# Fitting an antibody Fv to a Deinococcus acetyltransferase-like protein

The starting design is an antibody Fv, a paired heavy and light variable domain, and the modelling finds no reliable way to seat it on its target. That target is an acetyltransferase-like protein from Deinococcus, possibly a single domain of it. All structures and binding outcomes here are computed, not measured.

Target sequence: MTGDLQVRNDAAQSRYELTQGGEVLGYAEYEAQGDTLDFTHTQVSEEHQGEGLGERLVRGALDDVRAQGQKVIASCPFVGSFIRKHAEYGDLLA

Starting design: VH: EVQLVQSGAEVKKPGSSVKVSCKASGYNFIGTHSHWVRQAPGQSLEWIGYIKPISGKTDYNQKFKNRATLTVDNPTNTAYMELSSLRSEDTAFYYCVNGIVGKEYWGQGTLVTVSS VL: DIQLTQSPSTLSASVGDRVTITCRASESLSENGENFLTWFQQKPGKAPKLLMYAADELESGVPSRFSGSGSGTEFTLTISSLQPDDFATYYCQQYYSHPYSFGQGTKVEVK

Modelled complex:
């Protein structure tokens, strides 16, 4: 399952997507405010709930945010909890 | 260190309005959410709503939607809660609560007493 | 709107007792493998103090005698060995959906 998972930013839709073989398995929506991305909603498809894909998605998204020199607001409780559990991402909070 | 300092206690007459302030320090005010919660004496807590300082976006508990107004003054790192058309059942401690979901900092509370 | 019901409403206990408080939600608070429930402690005249988030993640500085468990609609706060500092009122709160809501509280008082 996880071997060909990709996380990419679809800026046109203002969301990060977790994909496998072109299929979107989940997404993390954001609202951009300058160099800050406000993550507002995280959803993994019903078929894939409970597989750890939400954490994989958020990790990939936050890794990209760091690479772009951006900051984060965690309006989505899933992203907020992820950052609290993974202190290495705490520096990204606006 | 993070501090949220609220304005002092208020005594109001029915039908009037109150505006409670909450000044934040020790963190990036714009980068968080500002929530308001109240607690009538001896009762449980009640969420009033929130405002995102970065965008001004608000969401209100429907119970308060026509009477509560949440605003921010970003240059002063201050959030405000205004409640209009006050009634005796609005007597409560009002708290500002800022931060990210699951880790919030609380102000000291402001007692608003509504009596004739 | 999501209602939270705590049981018991009042609990009499002695220092050293194991204390268990239950919070039941009218709808599931679980999504994406995460539970969106917080426990607070409140003492008279004080603002509530965060104990844990995500149902079982202890806030920094909270003693390890506090623990949480549960998923879906049923959650439990446990104090393994009650200390004098633990006599207080405890609230659960959901942050799954707006409006956020709180349980009615459980008062833990000296026996």
């Amino acid at each position: 399952m996880t071997g060909d998972l990709q996380v990419r930013n679809d800026a046109a839709q203002s969301r990060y997507e977790l994909t496998q073989g072109g299929e979107v398995l989940g997404y993390a929506e954001y609202e951009a405010q300058g160099d800050t991305l406000d993550f507002t909603h995280t959803q993994v498809s019903e078929e894939h709930q409970g597989e750890g894909l939400g954490e994989r998605l958020v990790r990939g998204a936050l890794d990209d945010v760091r690479a772009q020199g951006q900051k984060v607001i965690a309006s989505c409780p899933f992203v907020g909890s992820f950052i609290r559990k993974h202190a290495e991402y705490g520096d990204l909070l606006a | 260190e993070v501090q949220l300092v609220q304005s002092g206690a208020e005594v109001k007459k029915p039908g009037s309005s109150v505006k409670v302030s909450c000044k934040a320090s020790g963190y990036n005010f714009i980068g968080t959410h500002s929530h308001w919660v109240r607690q009538a004496p001896g009762q449980s807590l009640e969420w009033i709503g929130y405002i995102k300082p970065i965008s001004g976006k608000t969401d209100y508990n429907q119970k308060f939607k026509n009477r509560a107004t949440l605003t921010v003054d970003n240059p002063t790192n201050t959030a405000y809660m205004e409640l209009s058309s006050l009634r005796s059942e609005d007597t409560a401690f009002y708290y500002c609560v800022n931060g990210i979901v699951g880790k919030e900092y609380w102000g000291q509370g402001t007692l608003v007493t509504v009596s004739s | 709107d999501i209602q939270l019901t705590q049981s018991p409403s009042t609990l009499s206990a002695s220092v050293g007792d194991r204390v268990t408080i239950t919070c039941r939600a009218s709808e599931s608070l679980s999504e994406n493998g995460e539970n969106f429930l917080t426990w607070f402690q409140q003492k008279p005249g004080k603002a509530p103090k965060l104990l844990m988030y995500a149902a079982d993640e202890l806030e920094s500085g909270v003693p390890s005698r506090f623990s949480g468990s549960g998923s879906g609609t049923e959650f439990t706060l446990t104090i393994s060995s009650l200390q004098p500092d633990d006599f207080a009122t405890y609230y659960c709160q959901q942050y799954y959906s707006h409006p956020y809501s709180f349980g009615q509280g459980t008062k833990v008082e000296v026996k």

Binder residues carry H: for the heavy chain or L: for the light chain, numbered sequentially along each; residues without a prefix belong to the target. The CDRs are the antibody's binding loops. Each design is built from, and compared with, the parent sequence, meaning the best one so far.

## Design 1: tyrosine in place of L:Glu34

Does trading this CDR-L1 acid for an aromatic ring compromise binding?

Result: Yes, predicted binding is compromised. Neither version settles into a dependable pose, so contacts cannot explain the difference. The starting design remains the parent sequence.

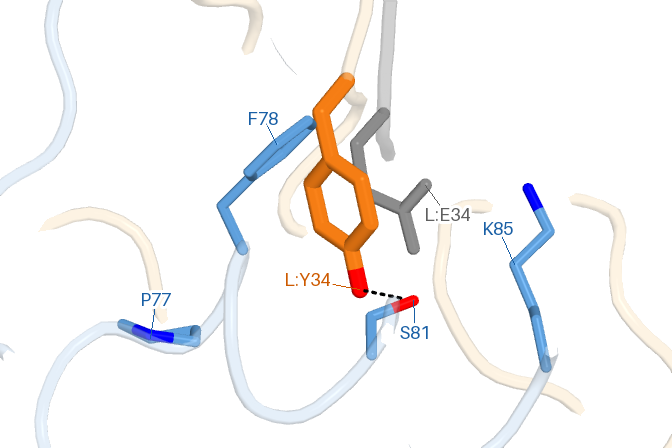
Tyrosine (orange) in place of L:Glu34 (gray), with target residues Pro77, Phe78, Ser81 and Lys85 in blue. In every panel, a dashed line is a polar contact in that particular model; the description keeps to bonds found in a majority of the models.

## Design 2: asparagine in place of both H:His33 and H:Ser55

Are these amides in CDR-H1 and CDR-H2 bad news for binding?

Result: No, good news: predicted binding rises, and a credible pose appears. H:Asn33 hydrogen-bonds to Ser75, and H:Asn55 rests against Gln33. Small amides can both donate and accept hydrogen bonds, which may suit these polar neighbours. The pair shares the credit, and both are carried forward.

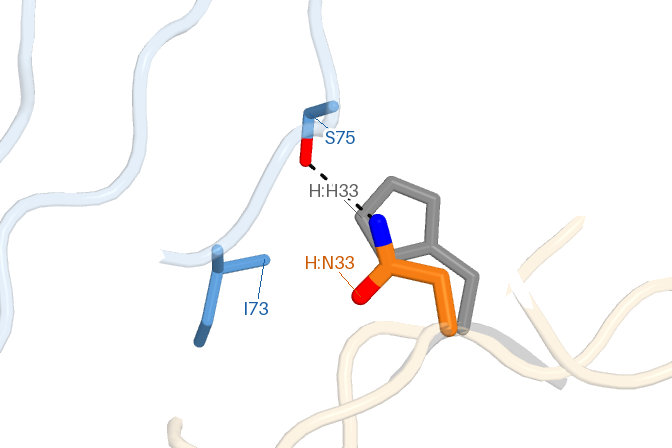
Asparagine in place of H:His33, with Ile73 and Ser75.

## Design 3: tyrosine in place of H:Asn28, leucine in place of H:Gly31, histidine in place of H:Ile54

What do these mutations in CDR-H1 and CDR-H2 do to affinity?

Result: They lower predicted affinity sharply, and the pose is no longer trustworthy. In the parent sequence, H:Asn28 hydrogen-bonds to the Ala94 backbone, H:Gly31 grazes Ile73 and Ala94, and H:Ile54 lies against Gln33, Thr36 and Ile73. Added bulk may crowd this patch, though no single mutation can be blamed. All are discarded.

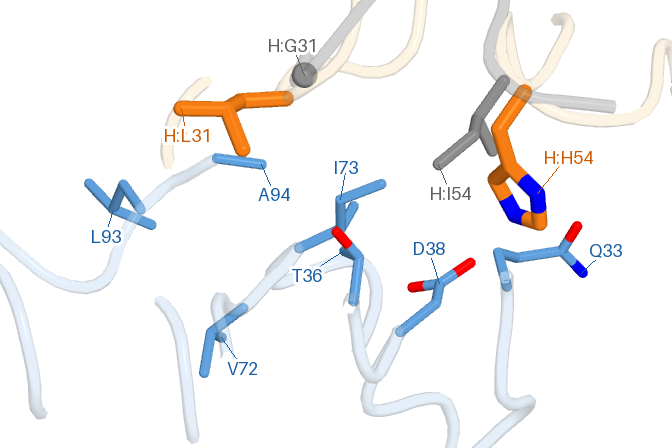
Leucine in place of H:Gly31 and histidine in place of H:Ile54, overlaid on the earlier pose near Gln33, Thr36, Ile73 and Ala94.

## Design 4: leucine in place of H:Lys57, tryptophan in place of L:Phe36

Does this pairing of CDR-H2 and CDR-L1 mutations compromise binding?

Result: Yes, severely, according to the prediction, and no reliable pose remains. H:Lys57 forms a salt bridge with Glu31 that leucine cannot make. L:Phe36 sits against Pro77 and Phe78, where tryptophan's double ring may lack room. The two effects cannot be separated, and neither mutation is kept.

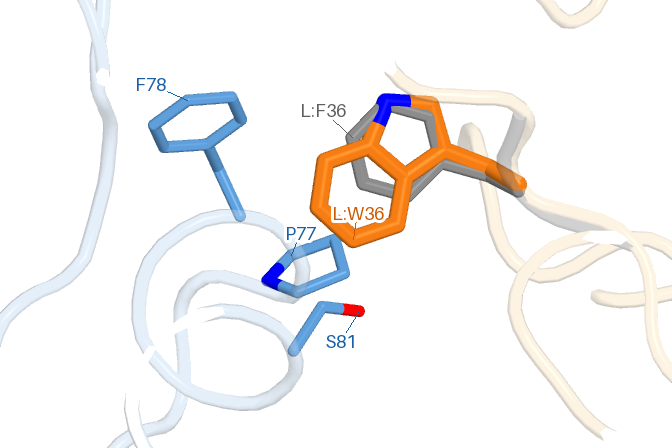
Tryptophan in place of L:Phe36, overlaid on the earlier pose beside Pro77, Phe78 and Ser81.

## Design 5: leucine in place of both L:Glu31 and L:Tyr96

Are these leucines in CDR-L1 and CDR-L3 bad news for binding?

Result: No, binding is predicted to improve. Like the glutamate, L:Leu31 brushes Thr42, Gln43 and Gln49, but it also reaches Phe78. L:Leu96 lightly meets Pro77, whereas the tyrosine has no lasting contact. Nonpolar side chains plausibly suit those two target rings, although such faint contacts are thin evidence. Both join the parent sequence.

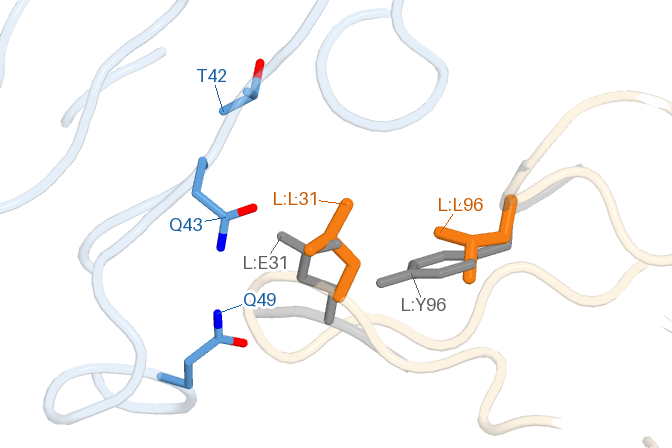
Leucine in place of L:Glu31 and L:Tyr96, with Thr42, Gln43 and Gln49.

## Design 6: threonine in place of H:Lys103

What does this shorter, uncharged CDR-H3 residue do to affinity?

Result: It raises predicted affinity. Neither side chain holds a contact with the target, so the effect appears indirect. Nearby, H:Ile100 now packs against Arg84 and H:Val101 against Gly80, while L:Glu34 comes close to the similarly charged Glu55. Removing a positive charge may help the loop settle beside Arg84. The threonine is retained.

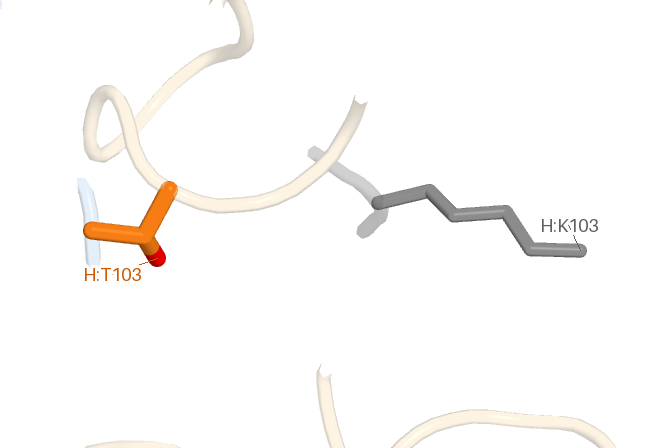
Threonine in place of H:Lys103, with the old binder overlaid on the new pose and no target residue near enough to draw.

## Design 7: aspartate in place of L:Asn32

Does turning this CDR-L1 amide into an acid compromise binding?

Result: No, predicted binding is essentially intact. The asparagine hydrogen-bonds to the backbone of Thr42 and Val44; aspartate bonds to that of Gly50 and Gly54 instead. Both touch Phe78 and bond to Gln49 through their own backbone. One set of bonds seems to compensate for the other, and the parent sequence stands.

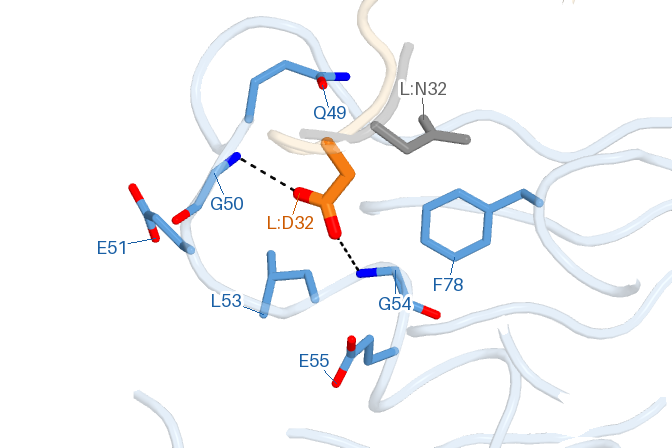
Aspartate in place of L:Asn32, with Gln49, Gly50, Gly54 and Phe78.

## Design 8: serine in place of H:Thr32, leucine in place of L:Phe36, tryptophan in place of L:Tyr100

Is this combination across CDR-H1, CDR-L1 and CDR-L3 bad news for binding?

Result: No, modelled binding strengthens. L:Leu36 keeps the contact with Pro77 but gives up Phe78, and the other two positions have no stable target contact before or after. Elsewhere, L:Tyr53 gains a hydrogen bond to the Arg84 backbone and L:Glu57 a salt bridge with Lys85, while L:Glu34 loses its bond to Ser81.

The smaller leucine may let the light chain sit differently against this helix, but its contribution is not isolated. All three mutations are carried forward.

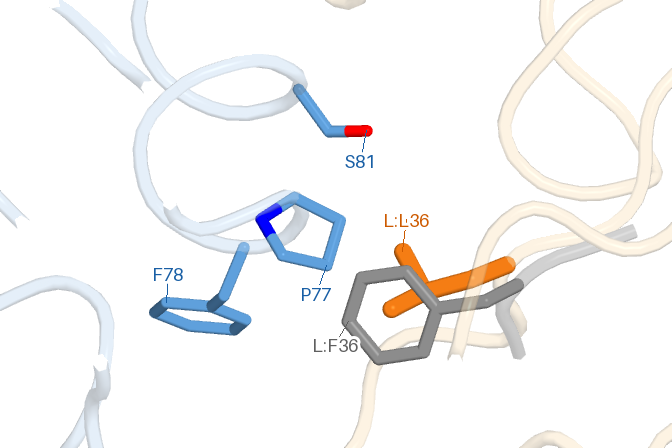
Leucine in place of L:Phe36, with Pro77, Phe78 and Ser81.

## Design 9: serine in place of H:Asn55

What does restoring the original CDR-H2 serine do to affinity?

Result: Nothing meaningful; predicted affinity holds steady. By now the asparagine only skims Glu31 and Gln33, and serine skims Gln33 alone. This suggests H:Asn33 matters more in design 2, although the surrounding sequence has since changed. The parent sequence keeps H:Asn55.

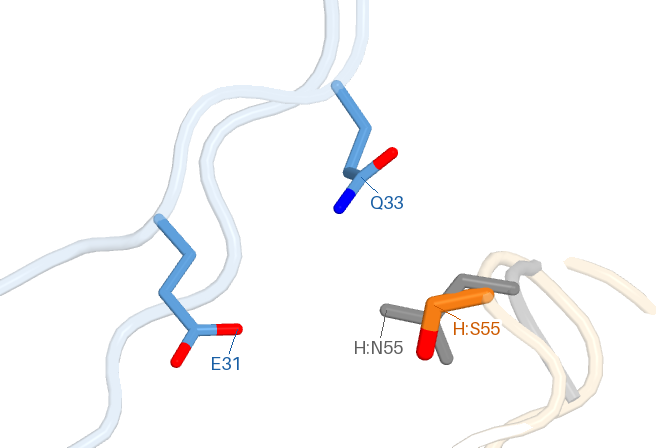
Serine in place of H:Asn55, with Glu31 and Gln33.

## Design 10: arginine in place of L:Glu34, asparagine in place of L:Tyr95

Do these mutations in CDR-L1 and CDR-L3 compromise binding?

Result: Yes, predicted binding falls steeply, leaving no convincing pose. Despite its nearness to Glu55, L:Glu34 packs against Phe78 and pairs with Lys85, which arginine would tend to repel. L:Tyr95 leans on Pro77 and hydrogen-bonds to Ser81, a dual role that the shorter asparagine may not fill. Either could account for the loss, and both are dropped.

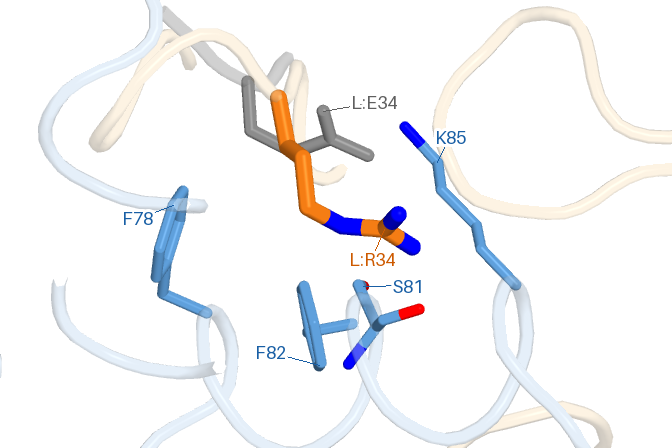
Arginine in place of L:Glu34, overlaid on the earlier pose near Phe78, Ser81 and Lys85.

## Design 11: phenylalanine in place of H:Ile54, tryptophan in place of H:Val101

Are these aromatic rings in CDR-H2 and CDR-H3 bad news for binding?

Result: Yes, predicted binding suffers. Both keep their predecessors' contacts, with H:Phe54 adding Ala94 and H:Trp101 adding Ser81. However, the hydrogen bonds from H:Asn33 to Ser75 and from L:Tyr53 to Arg84 disappear, while others form, including H:Lys52 to Ser75. The rings may nudge the binder into a poorer fit despite touching more. Neither is adopted.

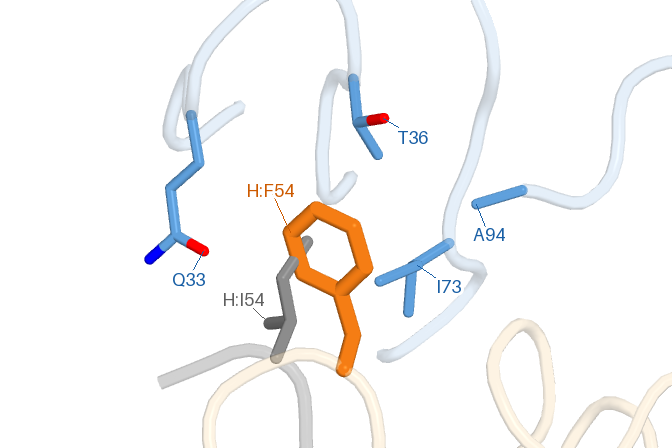
Phenylalanine in place of H:Ile54, with Gln33, Thr36, Ile73 and Ala94.

## Design 12: valine in place of H:Lys57, tryptophan in place of L:Asn32, threonine in place of L:Gly33

What do these mutations in CDR-H2 and CDR-L1 do to affinity?

Result: They lower computed affinity. H:Val57 forfeits the Glu31 salt bridge. L:Trp32 spreads across Thr42, Gln43, Val44, Gln49, Gly54 and Phe78 but makes none of the asparagine's hydrogen bonds. L:Thr33 bonds to Glu55, where glycine merely brushes Gln49. Covering backbone groups without bonding to them may be costly, though the cause is not isolated. The parent sequence is unchanged.

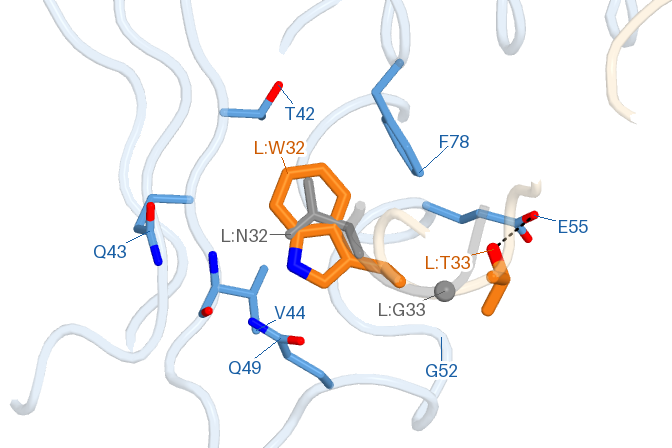
Tryptophan in place of L:Asn32 and threonine in place of L:Gly33, with Thr42, Val44, Gln49, Glu55 and Phe78.

## Design 13: asparagine in place of H:Ile100

Does making this CDR-H3 residue polar compromise binding?

Result: No, binding is expected to stay about level. Isoleucine nestles against Gly80, Ile83, Arg84 and Leu93, while asparagine retains only Gly80 and Leu93. The salt bridge from L:Glu57 to Lys85 also goes, but a new hydrogen bond from H:Tyr105 to Arg84 may offset the losses. Isoleucine stays.

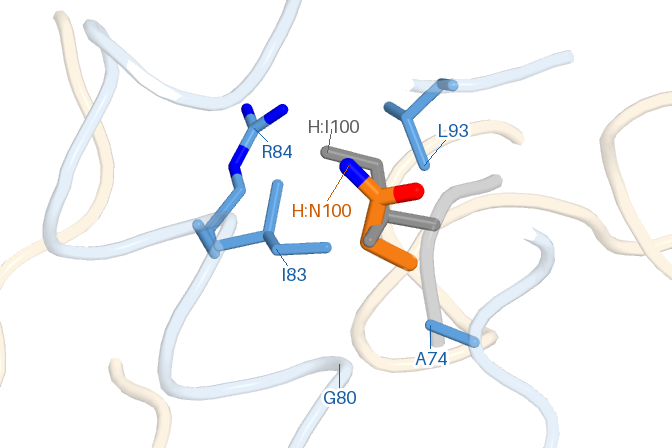
Asparagine in place of H:Ile100, with Gly80, Ile83, Arg84 and Leu93.

## Design 14: aspartate in place of L:Tyr53, glutamine in place of L:Glu57, aspartate in place of L:Glu59

Are these mutations in CDR-L2 and the adjoining framework bad news for binding?

Result: No, the prediction is neutral. At the framework position, L:Asp53 trades tyrosine's backbone bond to Arg84 and contact with Lys85 for a salt bridge with Arg84. L:Gln57 still touches Lys85 but loses the charge pairing, and L:Asp59 preserves glutamate's bridge to Arg84. Gains and losses apparently cancel, and none of the mutations is kept.

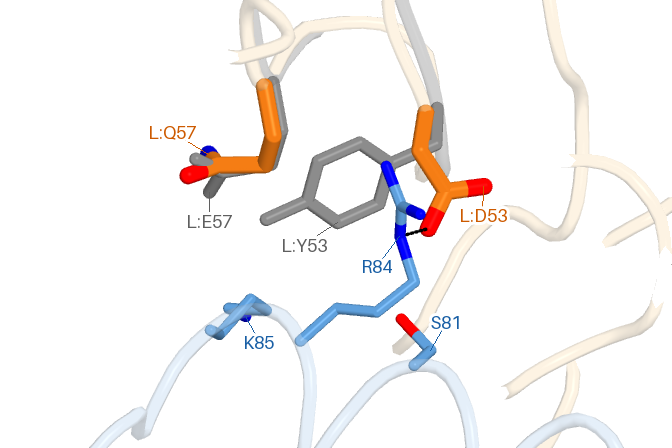
Aspartate in place of L:Tyr53 and glutamine in place of L:Glu57, with Ser81, Arg84 and Lys85.

## Design 15: valine in place of H:Ile30, aspartate in place of L:Glu59

What does shortening these CDR-H1 and CDR-L2 side chains do to affinity?

Result: Predicted affinity hardly moves. Either residue at H:30 only grazes Ile73, and either acid at L:59 pairs with Arg84, suggesting that charge matters more there than length. The parent sequence carries on.

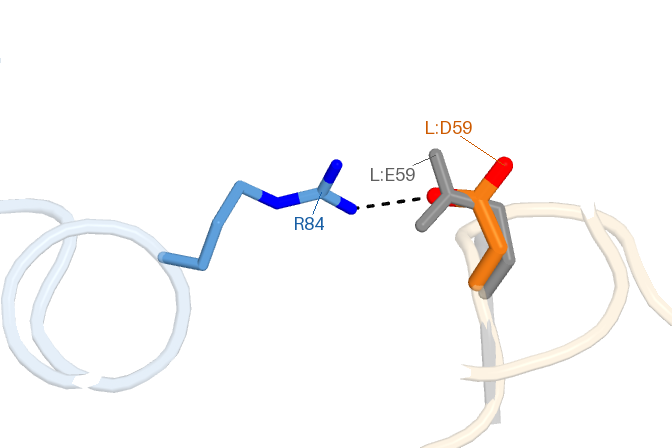
Aspartate in place of L:Glu59, with Arg84.

## Design 16: arginine in place of H:Asn33, aspartate in place of L:Asn32, arginine in place of L:Tyr95

Do these charges in CDR-H1, CDR-L1 and CDR-L3 compromise binding?

Result: Yes, predicted binding is much weaker, and the pose becomes uncertain. L:Asp32 is tolerated alone in design 7, so suspicion falls on the arginines. One replaces the partner of Ser75, and the other the tyrosine serving Pro77 and Ser81. Long, charged side chains probably fit poorly at one or both of these uncharged sites. All three are discarded.

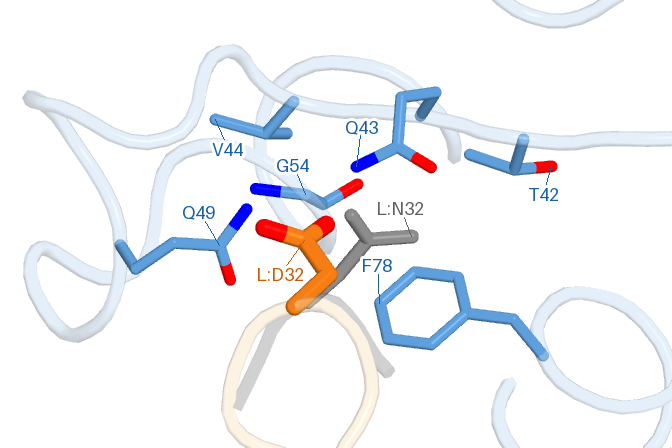
Aspartate in place of L:Asn32, overlaid on the earlier pose with Thr42, Gln43, Val44, Gln49 and Phe78.

## Design 17: histidine in place of H:Lys57, valine in place of H:Ile100, aspartate in place of H:Glu104

Are these mutations in CDR-H2 and CDR-H3 bad news for binding?

Result: No, modelled binding is about the same. H:Val100 loses Arg84 but keeps Gly80, Ile83 and Leu93, and H:Asp104 retains the salt bridge to Arg84 without glutamate's packing. H:His57 gives up the Glu31 bridge, so losing that bridge is unlikely to explain designs 4 and 12 by itself. The parent sequence is retained.

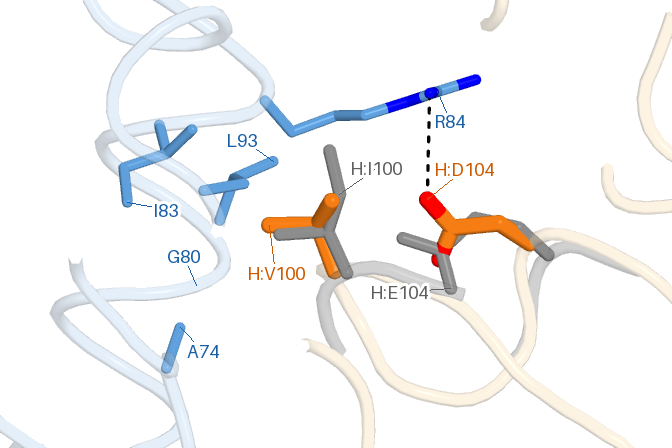
Valine in place of H:Ile100 and aspartate in place of H:Glu104, with Gly80, Ile83, Arg84 and Leu93.

## The final design and what the target wants

Design 8 is the best overall, with a confidently modelled interface and far better predicted binding than the start. It carries the mutations from designs 2, 5, 6 and 8.

Final sequence: VH: EVQLVQSGAEVKKPGSSVKVSCKASGYNFIGSNSHWVRQAPGQSLEWIGYIKPINGKTDYNQKFKNRATLTVDNPTNTAYMELSSLRSEDTAFYYCVNGIVGTEYWGQGTLVTVSS VL: DIQLTQSPSTLSASVGDRVTITCRASESLSLNGENLLTWFQQKPGKAPKLLMYAADELESGVPSRFSGSGSGTEFTLTISSLQPDDFATYYCQQYLSHPWSFGQGTKVEVK

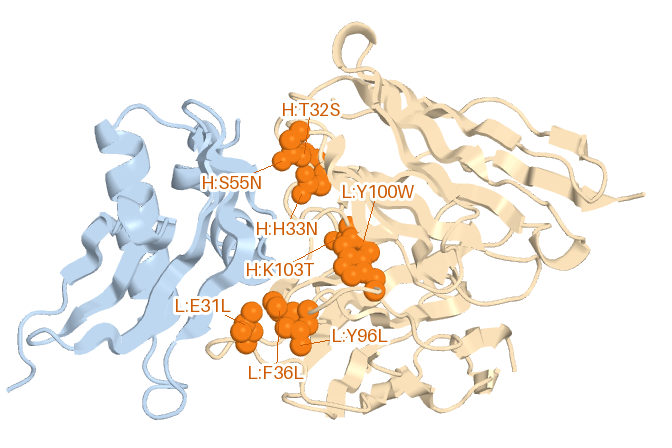
The final complex, with the target in pale blue, the binder in pale orange and side chains that differ from the start as orange spheres.

The predictions favor a binder that wraps the helix running from Pro77 to Lys85. Its nonpolar surface suits moderately sized side chains at L:Leu36, H:Ile100 and H:Val101, with L:Tyr95 supplying both a ring for Pro77 and a hydroxyl for Ser81. Its basic end suits acids: H:104 and L:59 facing Arg84, where either glutamate or aspartate serves, and L:Glu34 and L:Glu57 facing Lys85.

Around that helix, the models favor small hydrogen-bonding residues: H:Asn33 at Ser75, H:Asn28 at the Ala94 backbone, and asparagine or aspartate at L:32 against the target backbone. H:Ile54 covers Ile73 and its neighbours, while H:Lys52 and H:Lys57 pair with Asp38 and Glu31, although the latter bridge appears dispensable. H:55 and H:100 tolerate some variation.

The predictions disfavor larger rings at H:54, H:101, L:32 and L:36, extra bulk at H:28 and H:31, arginine at H:33, and the tested replacements of L:Glu34 and L:Tyr95. Most of these warnings come from combined mutations, so they mark risky positions without proving individual causes.